Client: What surface does this nanobody cover? Its target is an unannotated protein from unclassified Lentimonas, possibly just one domain of it.

Target sequence: MNSTASDIHGHKVIEMMVASGDQYSTERLQAAIDETFGAESKFCTCEEDHLSSKELIELLWTKGKFIGTKDAFTFDTEHKSDCHG

Starting nanobody: QVQLQESGGGLVQAGGSLRLSCAASGNIRTFLTMGWYRQAPGKEREFVASIDILGDTYYADSVKGRFTISRDNAKNTVYLQMNSLKPEDTAVYYCAVSYTFLEPGSEEYDYWGQGTQVTVSS

Folding the sequences together gives this model.
């Protein structure tokens, strides 16, 4: 993890989403992030830094962290590591 | 509020196994971090294991390879499978849960259980 003094860890966005229990669109989530953390905030994860909110949201989609569609999704709270059987 | 109920403790011979469970009840939202701690008489409470919502697990060095933490979010329950138990594992075991991500060994959990006694005889 490569965190700068100004980057916010992506865990904080996950905490926000789970605490709200809301269903989001991409636009709605970006607005919620901007309101909560500031519109010019940058984000980091264990392997990426200096991400915009848009880049963070796309990364979480790519990692399979959301359930639903880009217009109506939630954070996947039932994630099970690799359980194929 | 949230109440935590540990179960599964008891007396077991060295080399044996126990499975602890901790079920959360009350006004519950999904916990992001769940963990187990233990305290032997006259000692400070120490970290045993934690698991987060992403599935990452962490263990104290003294229990690695012998203990396994898991969670069942549908049941709001965290488990600790304890194998190859030693007399040194004798302690009161506490579960803890948090609505935030916590570093391994953090004690900043939102709720703590009342504890269950585990006694390992030689």
């Amino acid at each position: 993890m490569n965190s700068t003094a100004s980057d916010i860890h992506g865990h904080k966005v996950i905490e926000m989403m789970v605490a709200s229990g809301d269903q989001y669109s991409t636009e709605r989530l970006q607005a919620a992030i901007d309101e909560t953390f500031g519109a010019e905030s940058k984000f980091c994860t264990c392997e990426e830094d200096h991400l915009s909110s848009k880049e963070l949201i796309e990364l979480l989609w790519t990692k399979g962290k959301f359930i639903g569609t880009k217009d109506a999704f939630t954070f996947d709270t039932e994630h099970k590591s690799d359980c194929h059987g | 509020q949230v109440q935590l109920q540990e179960s599964g403790g008891g007396l077991v011979q060295a080399g044996g196994s126990l499975r602890l469970s901790c079920a959360a009840s009350g006004n519950i939202r999904t916990f992001l971090t769940m963990g187990w701690y233990r305290q032997a008489p006259g000692k400070e409470r120490e970290f045993v294991a934690s698991i987060d919502i992403l599935g990452d697990t962490y263990y104290a060095d003294s229990v690695k390879g012998r203990f396994t933490i898991s969670r069942d979010n549908a049941k709001n329950t965290v488990y600790l499978q304890m194998n190859s138990l030693k007399p040194e594992d004798t302690a009161v075991y506490y579960c803890a849960v948090s609505y935030t991500f916590l570093e391994p060994g953090s004690e900043e959990y939102d709720y703590w259980g009342q504890g269950t006694q585990v006694t390992v005889s030689s």

Consultant: It covers a helix face carrying the target's His11, Ile14, Glu15 and Val18, together with loop residues Lys65, Phe75 and Thr77. Numbering runs sequentially along each chain, not by an antibody scheme. All structures and binding effects here are computed, not measured. Each design is compared with the template, the best design so far, and every mutation is in the nanobody.

Client: What does G55L do? Gly55, in CDR2, has no steady contact with the target.

Consultant: It is predicted to be deleterious. The design has no reliable pose, so contacts cannot explain why. Perhaps the loop, as it sits in this template, accommodates a side chain there poorly.

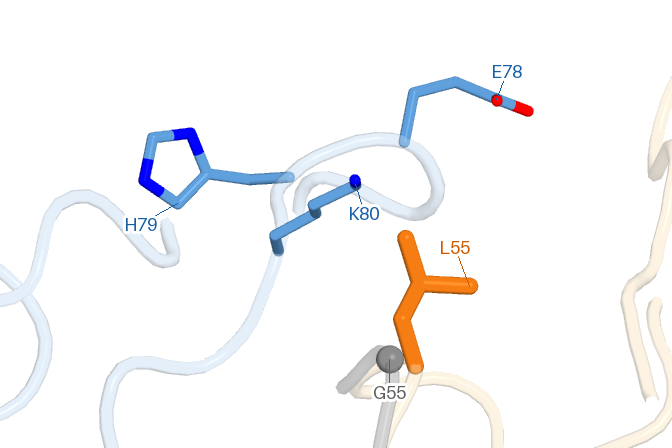
G55L near the target's Glu78, His79 and Lys80, with the old side chain gray, the new one orange and target residues blue. Here and below, any dashes link polar atoms that lie close in one sampled model; the description keeps to bonds found in a majority of the models.

Client: And D52N? Asp52 is also in CDR2, with no lasting hold on the target.

Consultant: That is predicted to be neutral, and the template stays. Asn52 makes no steady contact either, although the neighboring Ile53 loses its contact with the target's Phe75. The charge at 52 seems to matter little.

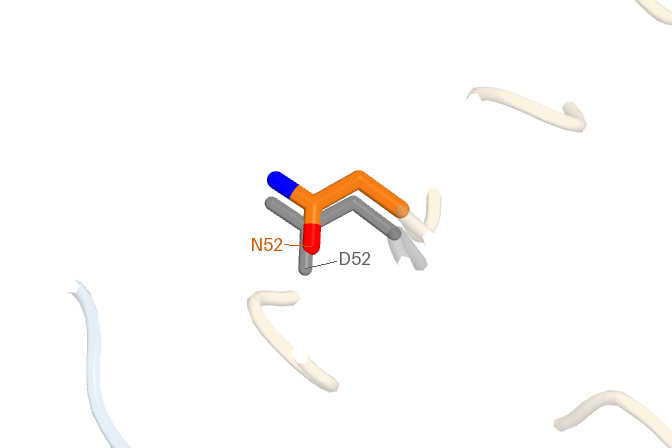
D52N, with no target residue close enough to be drawn.

Client: Leu54 in CDR2 rests against the target's Lys65 and Phe75. What about L54Y?

Consultant: Computed binding goes down, and no dependable pose emerges. A broad, rigid ring may fit poorly where the more compact leucine sits.

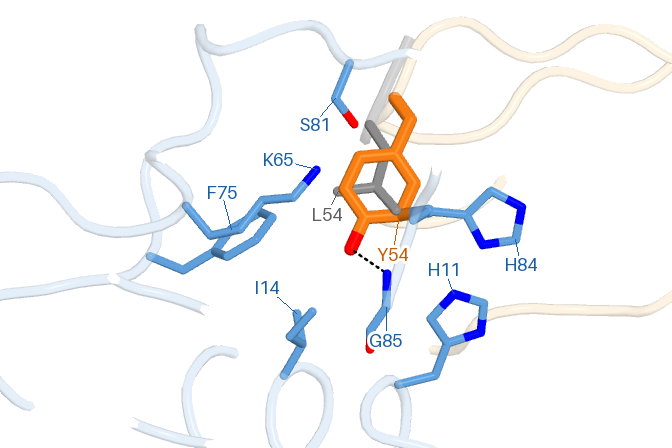
L54Y among target residues including His11, Lys65, Phe75 and His84.

Client: Tyr99 in CDR3 only grazes the target's Glu15. How does Y99F fare?

Consultant: Computed binding is essentially unchanged, so Tyr99 stays. Phenylalanine grazes Glu15 in the same way, suggesting that the hydroxyl contributes little.

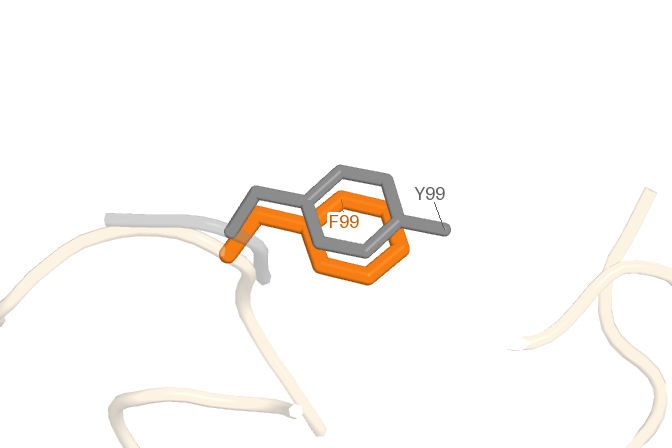
Y99F, with no target residue near enough to be shown.

Client: What about F101Y? Phe101 in CDR3 lies against the target's His11, Ile14 and Glu15, and its backbone hydrogen-bonds to Glu15.

Consultant: The mutation is predicted to be deleterious, leaving the pose uncertain. The ring probably fits closely against the helix, where an added hydroxyl could lack room or a hydrogen-bonding partner.

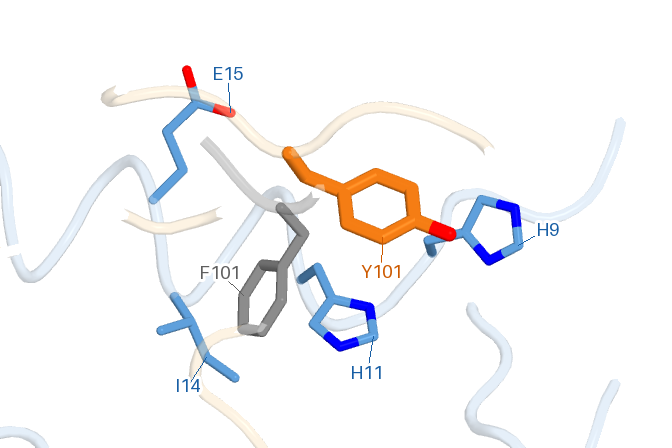
F101Y beside the target's His9, His11, Ile14 and Glu15.

Client: Arg29 in CDR1 just brushes the target's Ala19. What happens with R29K?

Consultant: The predicted effect is neutral, and Arg29 is kept. Lysine forms a hydrogen bond to the backbone of Ala19, but a bond at the edge of an interface may only replace one with water. Either long, positive side chain seems acceptable.

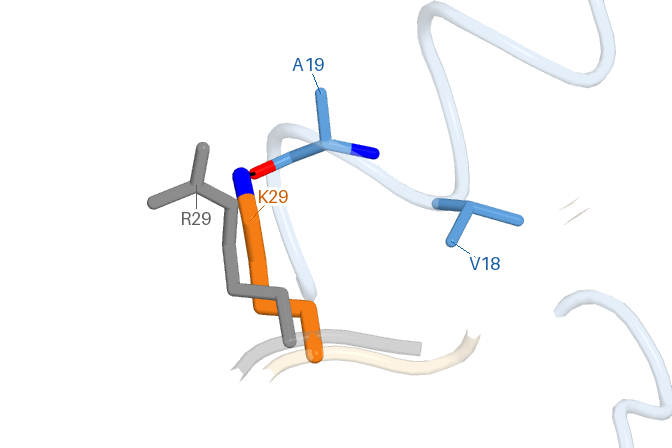
R29K next to the target's Val18 and Ala19.

Client: How about L54V, changing the leucine that touches the target's Lys65 and Phe75?

Consultant: Computed binding falls, with no trustworthy pose. Valine is shorter and branches next to the backbone, so it may not reach those partners. Taken with tyrosine, this suggests that position 54 is sensitive to shape as well as length.

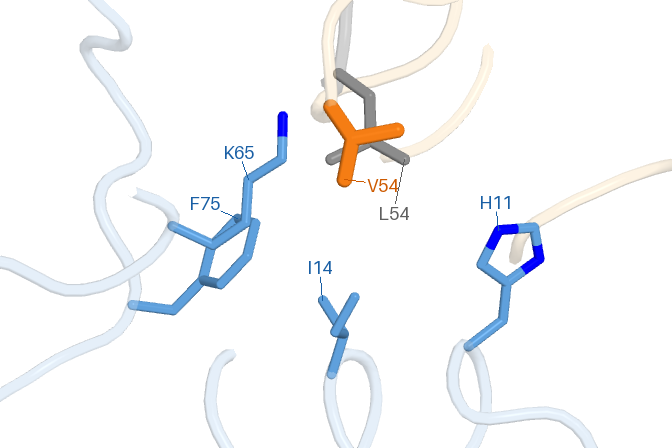
L54V with the target's His11, Ile14, Lys65 and Phe75.

Client: And F101S, replacing the ring that lies on the target's His11, Ile14 and Glu15?

Consultant: It is predicted to be deleterious, and the model settles on no clear pose. Serine could still offer the backbone hydrogen bond, but little of the ring's surface. Since tyrosine also fares worse, the site appears to suit a large, wholly nonpolar side chain.

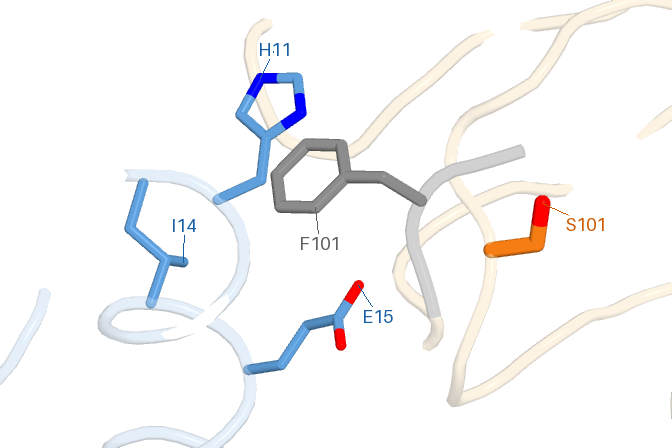
F101S laid onto the earlier design's pose, by the target's His11, Ile14 and Glu15.

Client: What about I53V with L54E? In CDR2, Ile53 touches the target's Phe75 and Thr77, while Leu54 touches Lys65 and Phe75.

Consultant: The pair is predicted to be beneficial and becomes the template. Val53 keeps both partners. Glu54 forms a salt bridge with the target's Lys65, hydrogen-bonds to His11 and His84, rests against His84, and makes a backbone-to-backbone hydrogen bond with Ser81. The nanobody's Arg29 also settles onto the target's Ala19.

A flexible acidic side chain plausibly suits this cluster of lysine and histidines, but the mutations come together, so neither can be given the credit alone.

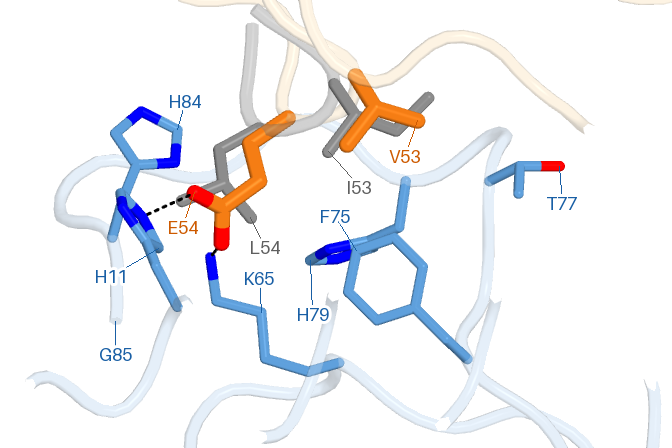
I53V and L54E among target residues including His11, Lys65, Phe75, Thr77 and His84.

Client: Val53 now sits on the target's Phe75 and Thr77. What does V53L do?

Consultant: Computed binding goes down. Leucine touches the same residues, but the nanobody's Thr30 loses contact with the target's Thr77. Valine and isoleucine both branch at the first side-chain carbon, whereas leucine branches farther out and may shift the packing nearby.

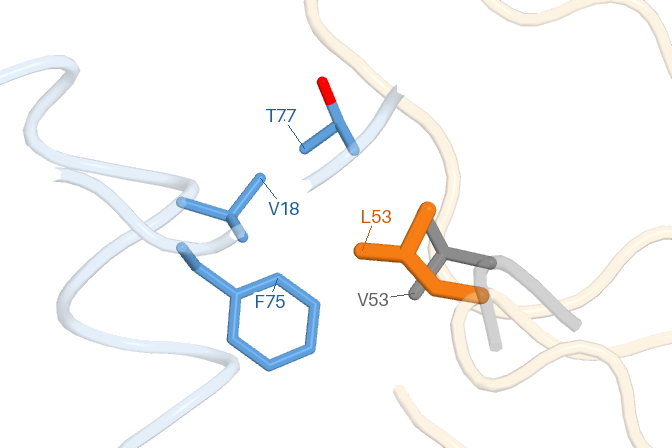
V53L against the target's Val18, Phe75 and Thr77.

Client: What of R29L with L32V? In CDR1, Arg29 contacts the target's Ala19, and Leu32 contacts Glu15 and Val18.

Consultant: Together they are predicted to be strongly deleterious, and no reliable pose remains. Position 29 loses its long, charged side chain, while valine at 32 may fall short of the helix. Either change, or both, could be responsible.

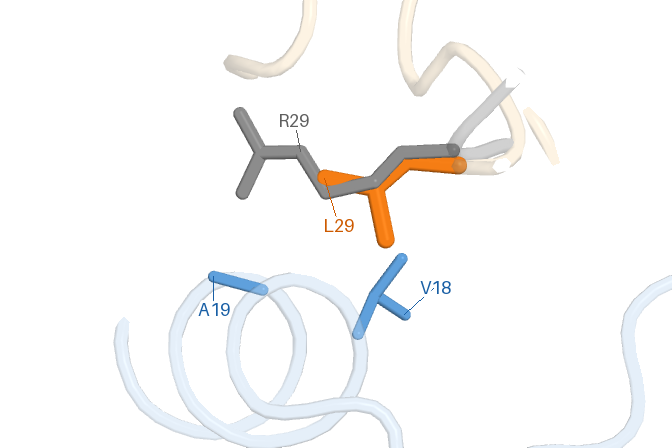
R29L laid onto the earlier design's pose, near the target's Val18 and Ala19.

Client: And L32I alone, at that leucine lying on the target's Glu15 and Val18?

Consultant: Computed binding goes up sharply, and this is the new template. Ile32 keeps the same partners, while the nanobody's Thr30 trades the target's Thr77 for Val18. Isoleucine is leucine's size with different branching, so the likely explanation is a closer fit of CDR1 against the helix, though the contacts hardly account for so large a gain.

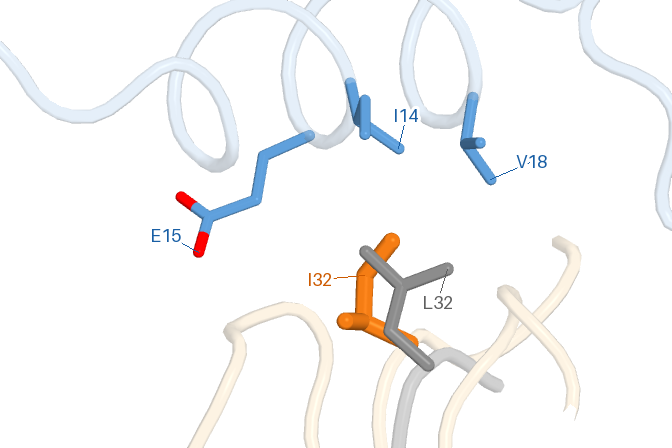
L32I against the target's Ile14, Glu15 and Val18.

Client: In this template, Gly55 lightly touches the target's His79. How does G55L fare here?

Consultant: It is predicted to be beneficial and is carried forward. Leu55 lies against the target's His79 and Lys80, and the nanobody's Asp56 gains a salt bridge with Lys80.

The same mutation lowers computed binding in the starting design. The intervening changes at 32, 53 and 54 may position CDR2 so that leucine has a surface to rest on. A mutation's effect can depend on the sequence around it.

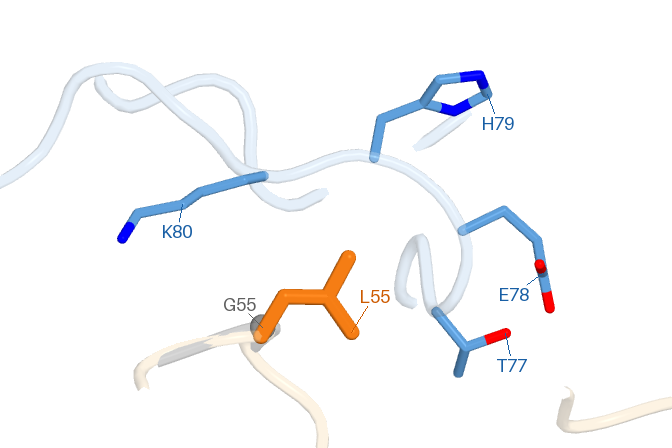
G55L beside the target's Thr77, Glu78, His79 and Lys80.

Client: What about E54D with D56E? Glu54 now hydrogen-bonds to the target's His11 and pairs with Lys65, and Asp56 pairs with Lys80.

Consultant: Computed binding drops steeply. Asp54 keeps the Lys65 salt bridge and touches Phe75, but loses the hydrogen bond to His11. Glu56 loses the Lys80 salt bridge and only skims the target's Ser81. Both charges are preserved, so side-chain length probably matters, although the loss cannot be divided between the positions.

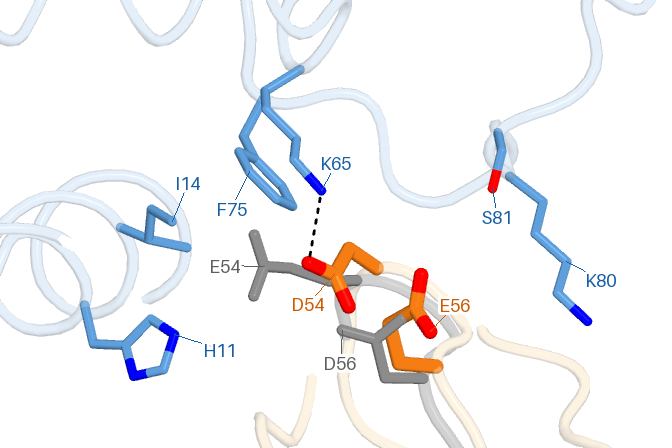
E54D and D56E among target residues including His11, Lys65, Phe75, Lys80 and Ser81.

Client: Ile32 presses on the target's Glu15 and Val18. What does I32G give?

Consultant: A large fall in computed binding, with no well-defined pose. Glycine removes the side chain covering that part of the helix and may also loosen CDR1. This fits a need for nonpolar bulk of a particular shape at 32.

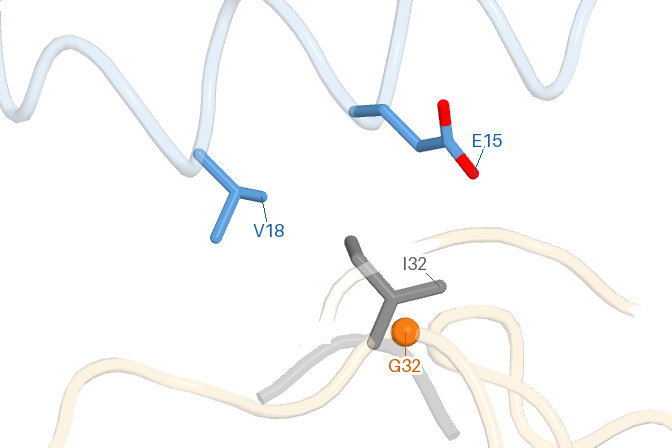
I32G facing the target's Glu15 and Val18.

Client: And V53D, where valine meets the target's Phe75 and Thr77?

Consultant: It is predicted to be strongly deleterious, and the pose becomes unreliable. Aspartate would put a charge against a largely nonpolar patch, probably shedding water without finding a compensating partner.

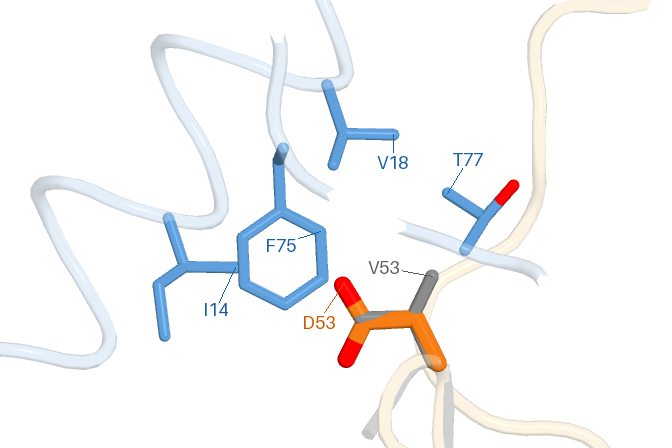
V53D laid onto the earlier design's pose, near the target's Ile14, Val18, Phe75 and Thr77.

Client: What about V53T with T100D? Val53 contacts the target's Phe75 and Thr77, and Thr100 in CDR3 rests on Glu15.

Consultant: Computed binding goes down a long way, again without a credible pose. Threonine keeps valine's shape but brings a hydroxyl to the nonpolar patch, while Asp100 would place a negative charge beside the target's Glu15. Both are plausible costs, and this design does not separate them.

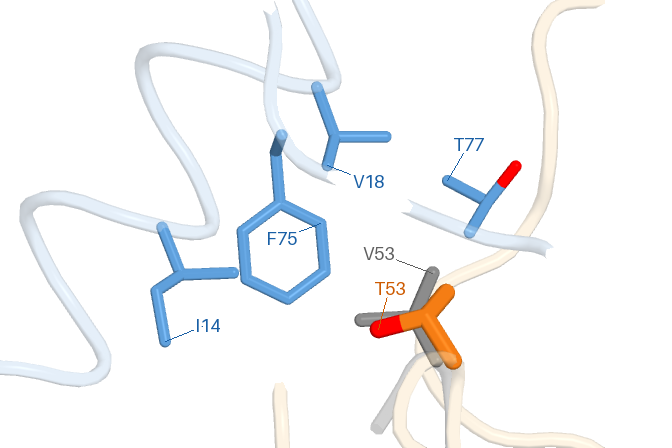
V53T laid onto the earlier design's pose, by the target's Ile14, Val18, Phe75 and Thr77.

Client: Which design comes out best overall?

Consultant: The one carrying L32I, I53V, L54E and G55L. Its predicted binding is far better than that of the starting nanobody, and its interface is modelled with confidence.

Final nanobody: QVQLQESGGGLVQAGGSLRLSCAASGNIRTFITMGWYRQAPGKEREFVASIDVELDTYYADSVKGRFTISRDNAKNTVYLQMNSLKPEDTAVYYCAVSYTFLEPGSEEYDYWGQGTQVTVSS

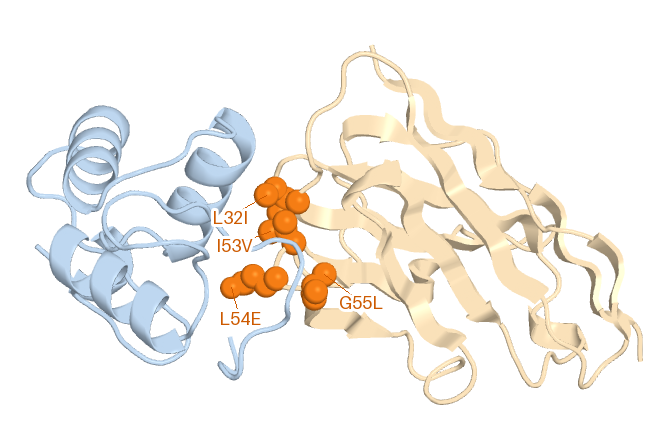
The whole final complex, with the target pale blue, the nanobody pale orange and the side chains that differ from the start as orange spheres.

Client: So what does this target want from a binder?

Consultant: The predictions favor closely fitted nonpolar side chains on the helix: phenylalanine at nanobody position 101 against the target's His11, Ile14 and Glu15, and isoleucine at 32 against Glu15 and Val18. The nanobody's Arg29, Thr30 and Thr100 add contacts with Ala19, Val18 and Glu15, respectively.

On the target's loops, they favor a nonpolar side chain branched near the backbone, such as valine, at 53 against Phe75 and Thr77. Leucine at 55 suits His79 and Lys80, but only in the later template. The favored charges are glutamate at 54, reaching Lys65 and His11, and aspartate at 56, pairing with Lys80. The nanobody's framework Asn73 also hydrogen-bonds to the target's Glu78 and the backbone of Thr77, though no design varies it.

The predictions argue against tyrosine or serine at 101, glycine at 32, leucine or aspartate at 53, and tyrosine or valine at 54. They also disfavor swapping the acids at 54 and 56, and the combinations R29L with L32V and V53T with T100D. Conservative changes at 29, 52 and 99 appear tolerated, but at the main contacts even a similar side chain can change computed binding markedly.